Scientist: How does a binder grip a surface lined with aspartates and glutamates, with aromatic rings scattered between them? Burying a carboxylate costs its bound water, so something has to compensate. That is the problem posed by our site on a bacterial intein C-terminal splicing domain-containing protein.

The target sequence is: MDYYQIPSLSSVYLEDSYVLAIHEHDDRLVFDLDVVLTENHPFYNQPKEGEQYCYKRALLRFSGVSYIEWVHRRFVKFTDAAGESDYGNIDVFSKEGDCCALAGDWGEVKVKCSTIELTFVDYD

The starting binder, a nanobody, is: QVQLQESGGGLVQPGGSLRLSCAASGSIFIIRRFGWYRQPPGKQREWVATITVYGTAYYADSVKGRFAISRDNAKNTVYLQMNDLKPEDTAVYYCNAPQRRYISWGQGTQVTVSS

Predicted structure:
């Protein structure tokens, strides 16, 4: 199934969102994102000057994790002219049952989990 | 600032092929990603394909198996090989080169598929 069929992800666009960090814990996997909101999202704002999308800092949390498999990892930072860094986008996100596969420039991971949530964080 | 120029558009019969090019200038760094988008007549711009700095390619379902994106890092140029063209592929084709949240776009090249 496509990720936008997951309720917490129905109004975001992950393929153009940026991964700022990936955190792995015993029973959870967390992607720290600069996430693209679509116009239907409750937190949507008009894009800032020069930016294509509305971006918001958010945590994509996989909880109740019973299984994590890194097919590969490539945690190489990309730094822009303004000095901001990221690990790239989420180019693939598929879900079959409770199994998710995610991929991007940072690698490819398979995760089996019970809960997927997106939590927004205020940024200054 | 990165500047992008598309070329290679034209008129072609159904079933034909075209190869689009997009050259990037104004950057001393390798372009981390290129994308191709298209805007059909009277419709919104839609994503076609993306290629990463590592050469990994992603495609819209409507073009899988018919289109191939590639890049030449020495020339900072991205290509779109379009095969088995159909009338619904008629559009202005744009390339882009995202730099984090900021995006450079080309001016577009017209592709017309008509019998």
């Amino acid at each position: 199934m496509d990720y936008y069929q997951i309720p917490s992800l129905s109004s975001v666009y992950l393929e153009d969102s940026y991964v700022l960090a990936i955190h792995e814990h015993d029973d959870r996997l967390v992607f720290d994102l600069d996430v693209v909101l679509t116009e239907n999202h409750p937190f949507y704002n008009q894009p800032k000057e020069g930016e294509q999308y509305c971006y918001k800092r958010a945590l994509l949390r996989f909880s109740g994790v019973s299984y994590i498999e890194w097919v590969h990892r490539r945690f190489v930072k990309f730094t822009d002219a303004a000095g901001e860094s990221d690990y790239g986008n989420i180019d693939v996100f598929s879900k079959e049952g409770d199994c998710c596969a995610l991929a991007g420039d940072w690698g490819e991971v398979k995760v089996k989990c019970s809960t997927i949530e997106l939590t927004f964080v205020d940024y200054d | 600032q990165v500047q992008l120029q598309e070329s290679g558009g034209g008129l072609v019969q159904p079933g034909g092929s075209l190869r689009l090019s997009c050259a990037a200038s104004g950057s001393i760094f390798i372009i981390r990603r290129f994308g191709w988008y298209r805007q059909p007549p009277g419709k919104q711009r839609e994503w076609v394909a993306t290629i990463t700095v590592y050469g990994t390619a992603y495609y819209a379902d409507s073009v899988k198996g018919r289109f191939a994106i590639s890049r030449d890092n020495a020339k900072n140029t991205v290509y779109l090989q379009m095969n088995d063209l159909k009338p619904e592929d008629t559009a202005v084709y744009y390339c882009n080169a995202p730099q984090r949240r900021y995006i450079s776009w080309g001016q577009g090249t017209q592709v017309t598929v008509s019998s």

Colleague: The structures and effects we discuss are computed, and real binding may differ. Numbering runs sequentially along each chain, without an antibody scheme. Every substitution is in the binder and is compared with the parent sequence, meaning the best design so far.

Scientist: Would Tyr58Arg with Arg101Ile change how the binder holds the target?

Colleague: Yes, predicted binding is much weaker. In the parent, CDR2's Tyr58 rests against target Asp91 and Val92, while CDR3's Arg101 forms salt bridges with target Asp34, Glu51 and Glu84. Isoleucine cannot pair with acids, but the variant has no reliable pose, and the two substitutions cannot be judged separately.

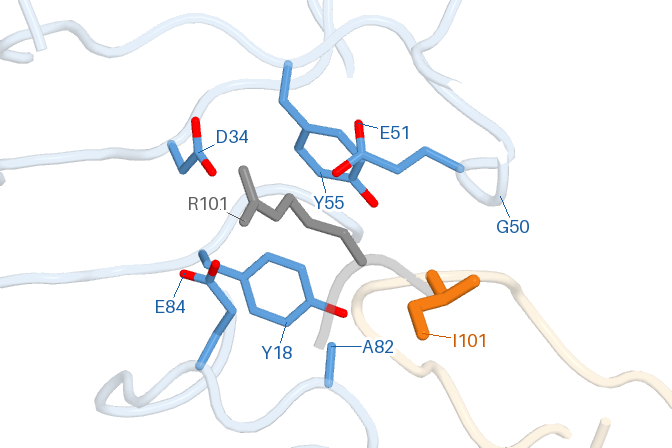
Arg101Ile near target Asp34, Glu51 and Glu84, with the old side chain gray, the new one orange and target residues blue. These views use one predicted model apiece and draw its polar contacts as dashes; the description keeps to bonds found in a majority of the models.

Scientist: What is the net effect of Tyr54His with Tyr102Asn?

Colleague: A large predicted loss. Binder Tyr54 in CDR2 lies against target Arg74, Phe78 and Asp105, and Tyr102 in CDR3 covers target Gly50 and Glu51. Both replacements are smaller and may cover less surface, though no dependable structure emerges to show which matters.

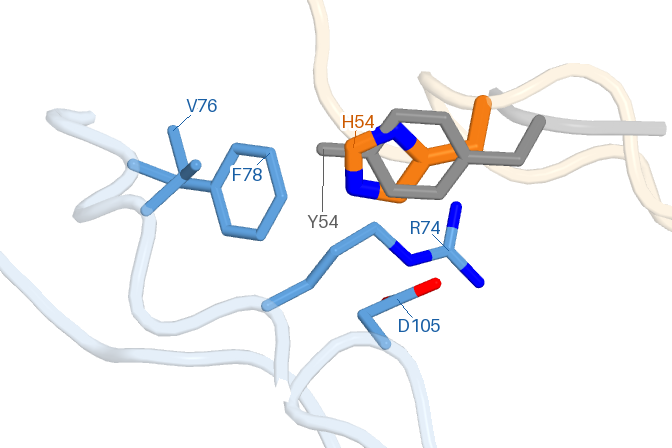
Tyr54His near target Arg74, Phe78 and Asp105.

Scientist: Does Arg100Ile leave affinity intact?

Colleague: No, predicted affinity drops, and the binder's placement becomes uncertain. This CDR3 arginine forms salt bridges with target Asp34, Glu84 and Asp86, hydrogen-bonds to the backbone of Ser85 and lies along Tyr18. A hydrocarbon side chain probably leaves that acidic cluster uncompensated.

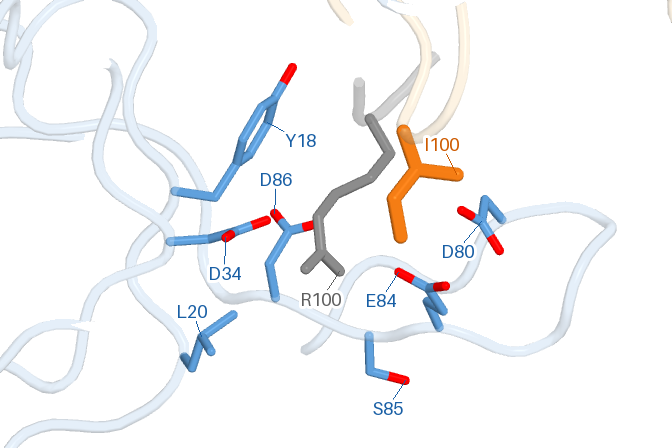
Arg100Ile, laid onto the parent's pose, near target Tyr18, Asp34, Glu84 and Asp86.

Scientist: How would binding shift with Arg101Phe?

Colleague: It is expected to weaken sharply, with no convincing pose. A ring might replace arginine's packing against target Glu51 and Tyr55, but not its salt bridges. As a lone substitution, it suggests that this position needs positive charge.

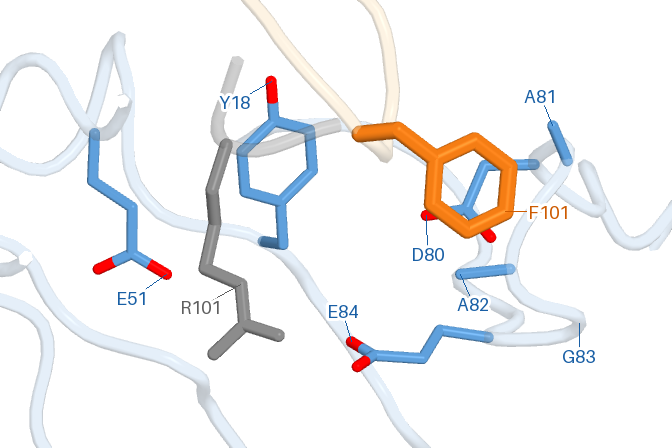
Arg101Phe, laid onto the parent's pose, near target Tyr18, Glu51 and Glu84.

Scientist: Would Thr52Ala make any difference?

Colleague: Yes, the variant is predicted to bind far more weakly, and its pose is unresolved. Binder Thr52 in CDR2 only grazes target Asp91 and Asp105, which hardly explains so large an effect. It may help shape the loop.

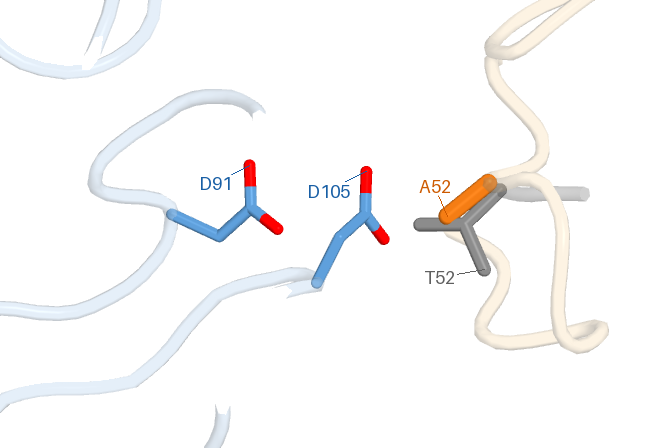
Thr52Ala near target Asp91 and Asp105.

Scientist: What do Arg32Met and Tyr102His do overall?

Colleague: They bring a heavy loss in computed binding, without a trustworthy pose. In CDR1, Arg32 packs against target Phe78 and pairs with Asp86. Methionine offers a long chain but no charge. Histidine also shrinks the ring facing target Gly50 and Glu51, so either could be responsible.

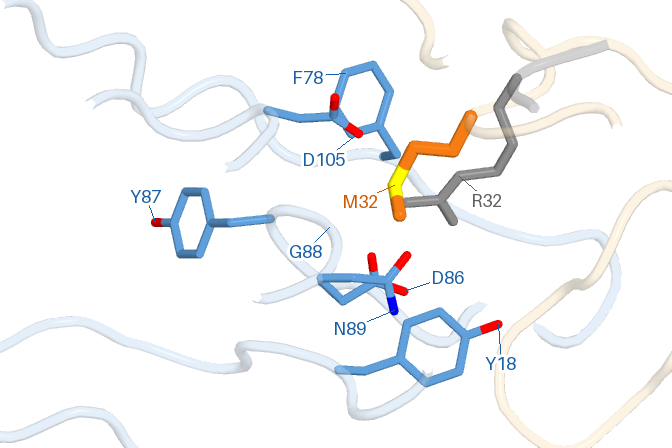
Arg32Met near target Phe78 and Asp86.

Scientist: Does affinity hold up with Pro98His?

Colleague: Predicted affinity actually increases, so this variant becomes the parent sequence. The CDR3 proline brushes target Tyr18, and histidine lightly touches Asp16 too. Elsewhere, binder Phe29 settles against target Asp80 and Ala81, and binder Arg33 gains a hydrogen bond to the target's Glu15 backbone. Arg33 gives up its salt bridge with target Asp105, and binder Arg100 its packing against target Asp80. Removing a rigid proline may let the loops settle differently.

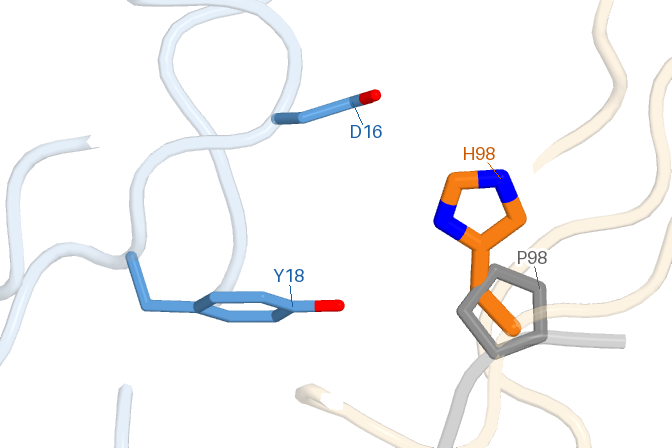
Pro98His near target Asp16 and Tyr18.

Scientist: How would binding respond to Ile30Leu?

Colleague: It would probably strengthen, by prediction, and Leu30 is carried forward. This CDR1 position trades a glancing contact with target Thr79 for one with Phe78. Binder Arg100 packs against target Asp80 again, and binder Trp105 gains a hydrogen bond to target Gln52. The benefit looks indirect, perhaps because moving the side chain's branch eases the loop's fit.

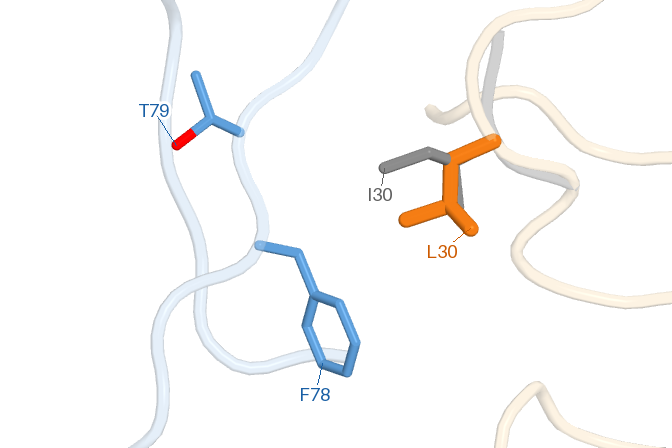
Ile30Leu near target Phe78 and Thr79.

Scientist: Would Tyr54Ser bind any differently from this parent?

Colleague: Essentially no differently, as modelled, so Tyr54 stays. Serine gives up the ring's packing against target Arg74 and Phe78 but hydrogen-bonds to Asp105, against which binder Thr52 now also packs. Binder Arg100 exchanges its contacts with target Asp80 for a hydrogen bond to the Ser85 backbone, and binder Trp105 loses its bond to target Gln52. These changes seem to cancel, so a ring is apparently optional here.

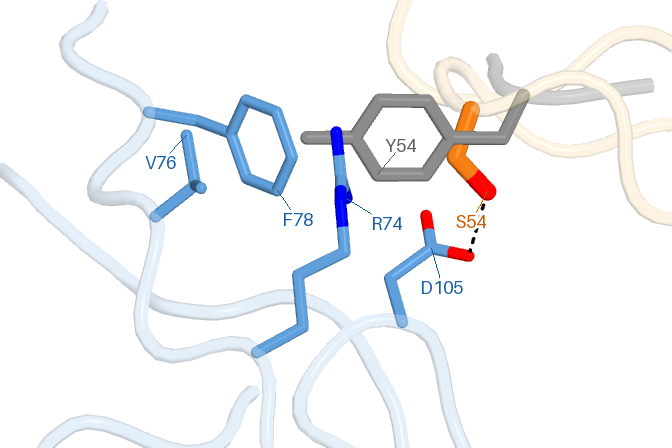
Tyr54Ser near target Arg74, Phe78 and Asp105.

Scientist: What is the net result of Arg32Gln with Tyr54Phe?

Colleague: A steep predicted loss, with no well-defined complex. Glutamine cannot form a salt bridge with target Asp86, and phenylalanine keeps the ring but removes a hydroxyl near target Asp105. Either or both could matter.

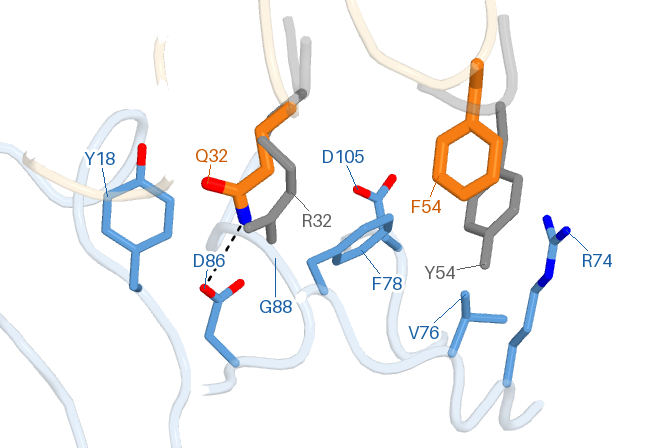
Arg32Gln and Tyr54Phe near target Arg74, Phe78, Asp86 and Asp105.

Scientist: Does Ile103Thr preserve affinity?

Colleague: No, computed affinity falls. This CDR3 isoleucine packs against target Gln52 and Tyr53. Threonine keeps the Gln52 contact and gains a backbone-to-backbone hydrogen bond with target Gly50, but loses Tyr53, while binder Trp105 loses its bond to Gln52. The new hydrogen bond apparently does not make up for those losses.

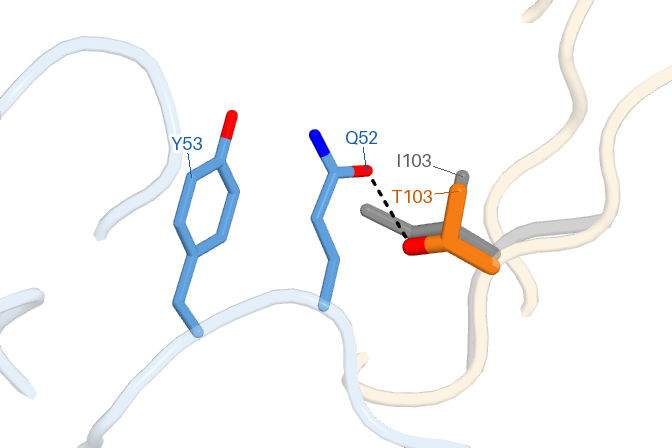
Ile103Thr near target Gln52 and Tyr53.

Scientist: Which way would Thr52Val move binding?

Colleague: It is expected to weaken greatly. Valine skims target Asp91 and Asp105 just as threonine does, so the contacts give no explanation. Valine has nearly threonine's shape and, like alanine, lacks its hydroxyl. I infer that the hydroxyl matters, either within the loop or beside those acids.

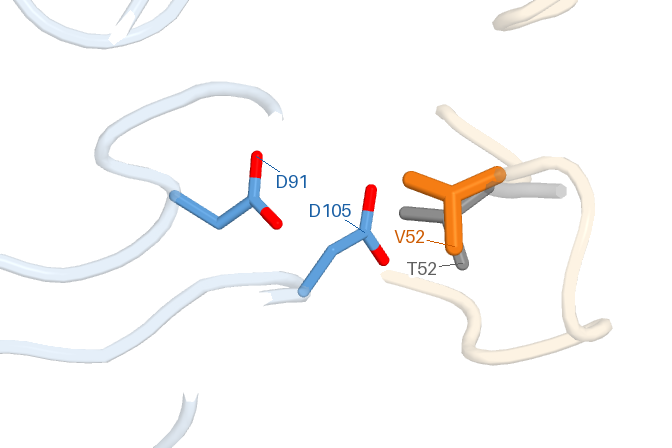
Thr52Val near target Asp91 and Asp105.

Scientist: Would Arg32Ala alter binding?

Colleague: Yes, modelled binding is much weaker, and no pose is convincing. Alanine can neither reach across to target Phe78 nor pair with Asp86. This shows that the arginine matters in the predictions, although it removes charge and length together.

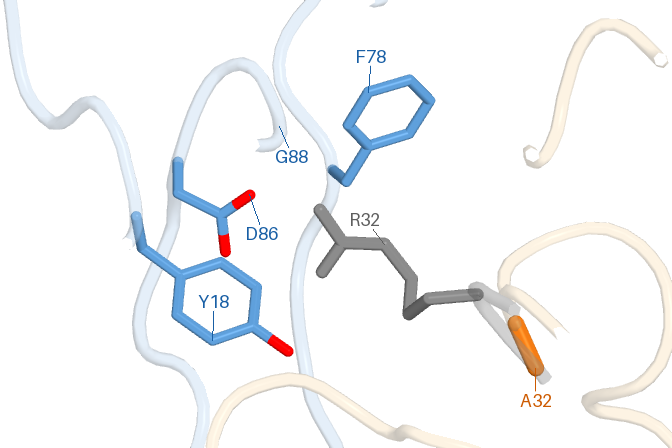
Arg32Ala near target Phe78 and Asp86.

Scientist: What is the net effect of Arg100Asn?

Colleague: A large predicted loss, leaving the placement in doubt. In this parent, Arg100 bridges to target Asp80, Glu84 and Asp86. Asparagine is polar but short and neutral. Taken with the isoleucine variant, this suggests that the cluster needs reach and positive charge.

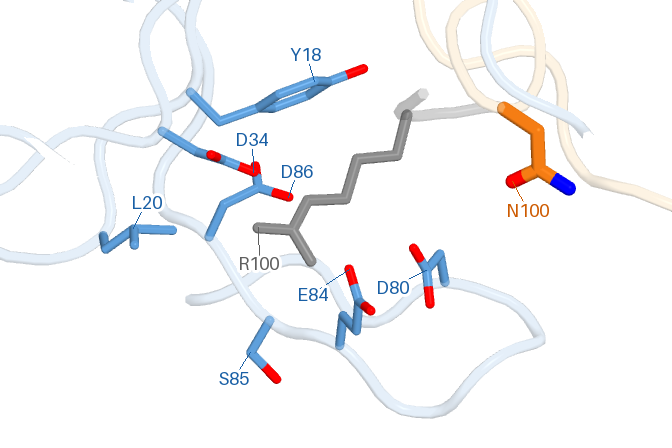
Arg100Asn near target Asp80, Glu84 and Asp86.

Scientist: Does affinity stay intact with Arg101Lys and Tyr102Arg?

Colleague: Predicted affinity actually rises, and both substitutions enter the parent sequence. Binder Arg101 pairs with target Asp34 and Glu51 but sits near the like charge of Lys48. Lysine keeps the Asp34 salt bridge, packs against target Tyr18, Glu51 and Tyr55, and makes a backbone-to-backbone hydrogen bond with Gln52. Binder Arg102 loses tyrosine's contact with target Glu51 but hydrogen-bonds to the Gly50 backbone.

Binder Arg100 also swaps its salt bridge with target Asp80 for a hydrogen bond to the Ser85 backbone, and binder Trp105 loses its bond to target Gln52. The added positive charge plausibly suits this acidic loop, but neither substitution can be credited alone.

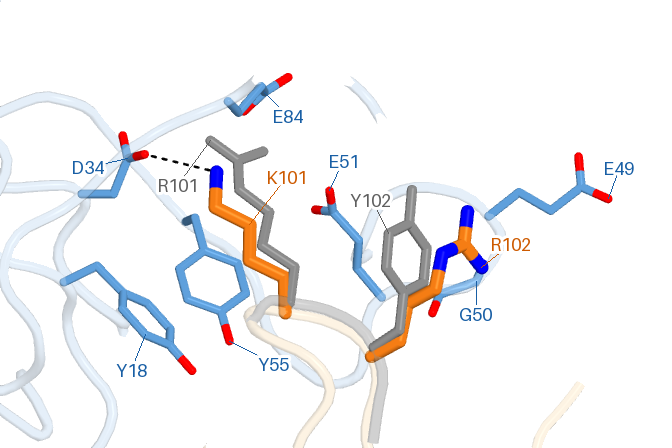
Arg101Lys and Tyr102Arg near target Tyr18, Asp34, Gly50, Glu51 and Tyr55.

Scientist: How would binding shift with Tyr54Asp?

Colleague: It would likely weaken severely, and the prediction finds no reliable pose. The packing against target Arg74 and Phe78 is probably lost, but serine tolerates that. The likelier problem is a negative charge beside target Asp105.

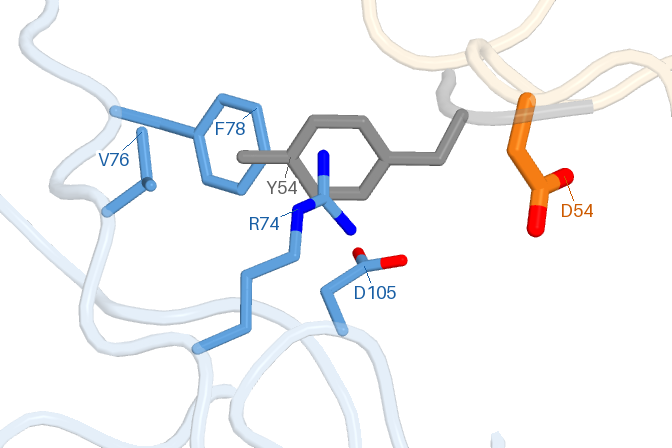
Tyr54Asp near target Arg74, Phe78 and Asp105.

Scientist: Which design is best overall?

Colleague: The one carrying Ile30Leu, Pro98His, Arg101Lys and Tyr102Arg. It is predicted to bind far better than the starting nanobody, with a confidently modelled interface.

Its sequence is: QVQLQESGGGLVQPGGSLRLSCAASGSIFLIRRFGWYRQPPGKQREWVATITVYGTAYYADSVKGRFAISRDNAKNTVYLQMNDLKPEDTAVYYCNAHQRKRISWGQGTQVTVSS

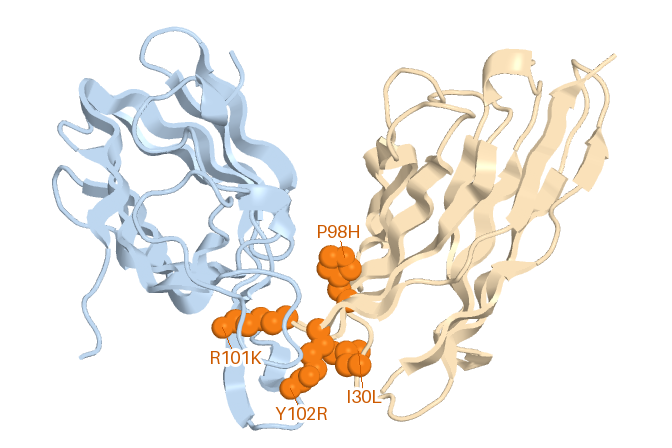
The final complex, with the target pale blue, the binder pale orange and side chains that differ from the start as orange spheres.

Scientist: So what does this target want from a binder?

Colleague: The predictions favor long, positively charged side chains facing its acids: binder Arg32 at target Asp86, Arg100 among Asp34, Glu84 and Asp86, and Lys101 at Asp34, accompanied by Arg102 at the Gly50 backbone. Binder Arg33 also pairs with target Asp91, though it is never varied.

Around these, the predictions favor nonpolar packing from binder Ile103 against target Gln52 and Tyr53, with Phe29, Val53 and Tyr58 adding further contact. Near target Asp105 they favor hydroxyl-bearing residues, threonine at binder position 52 and tyrosine or serine at 54. Leu30 and His98 seem to help indirectly, through loop fit.

They argue against neutral residues at binder positions 32, 100 and 101, an acid at 54, a nonpolar replacement at 52 and a smaller polar residue at 103.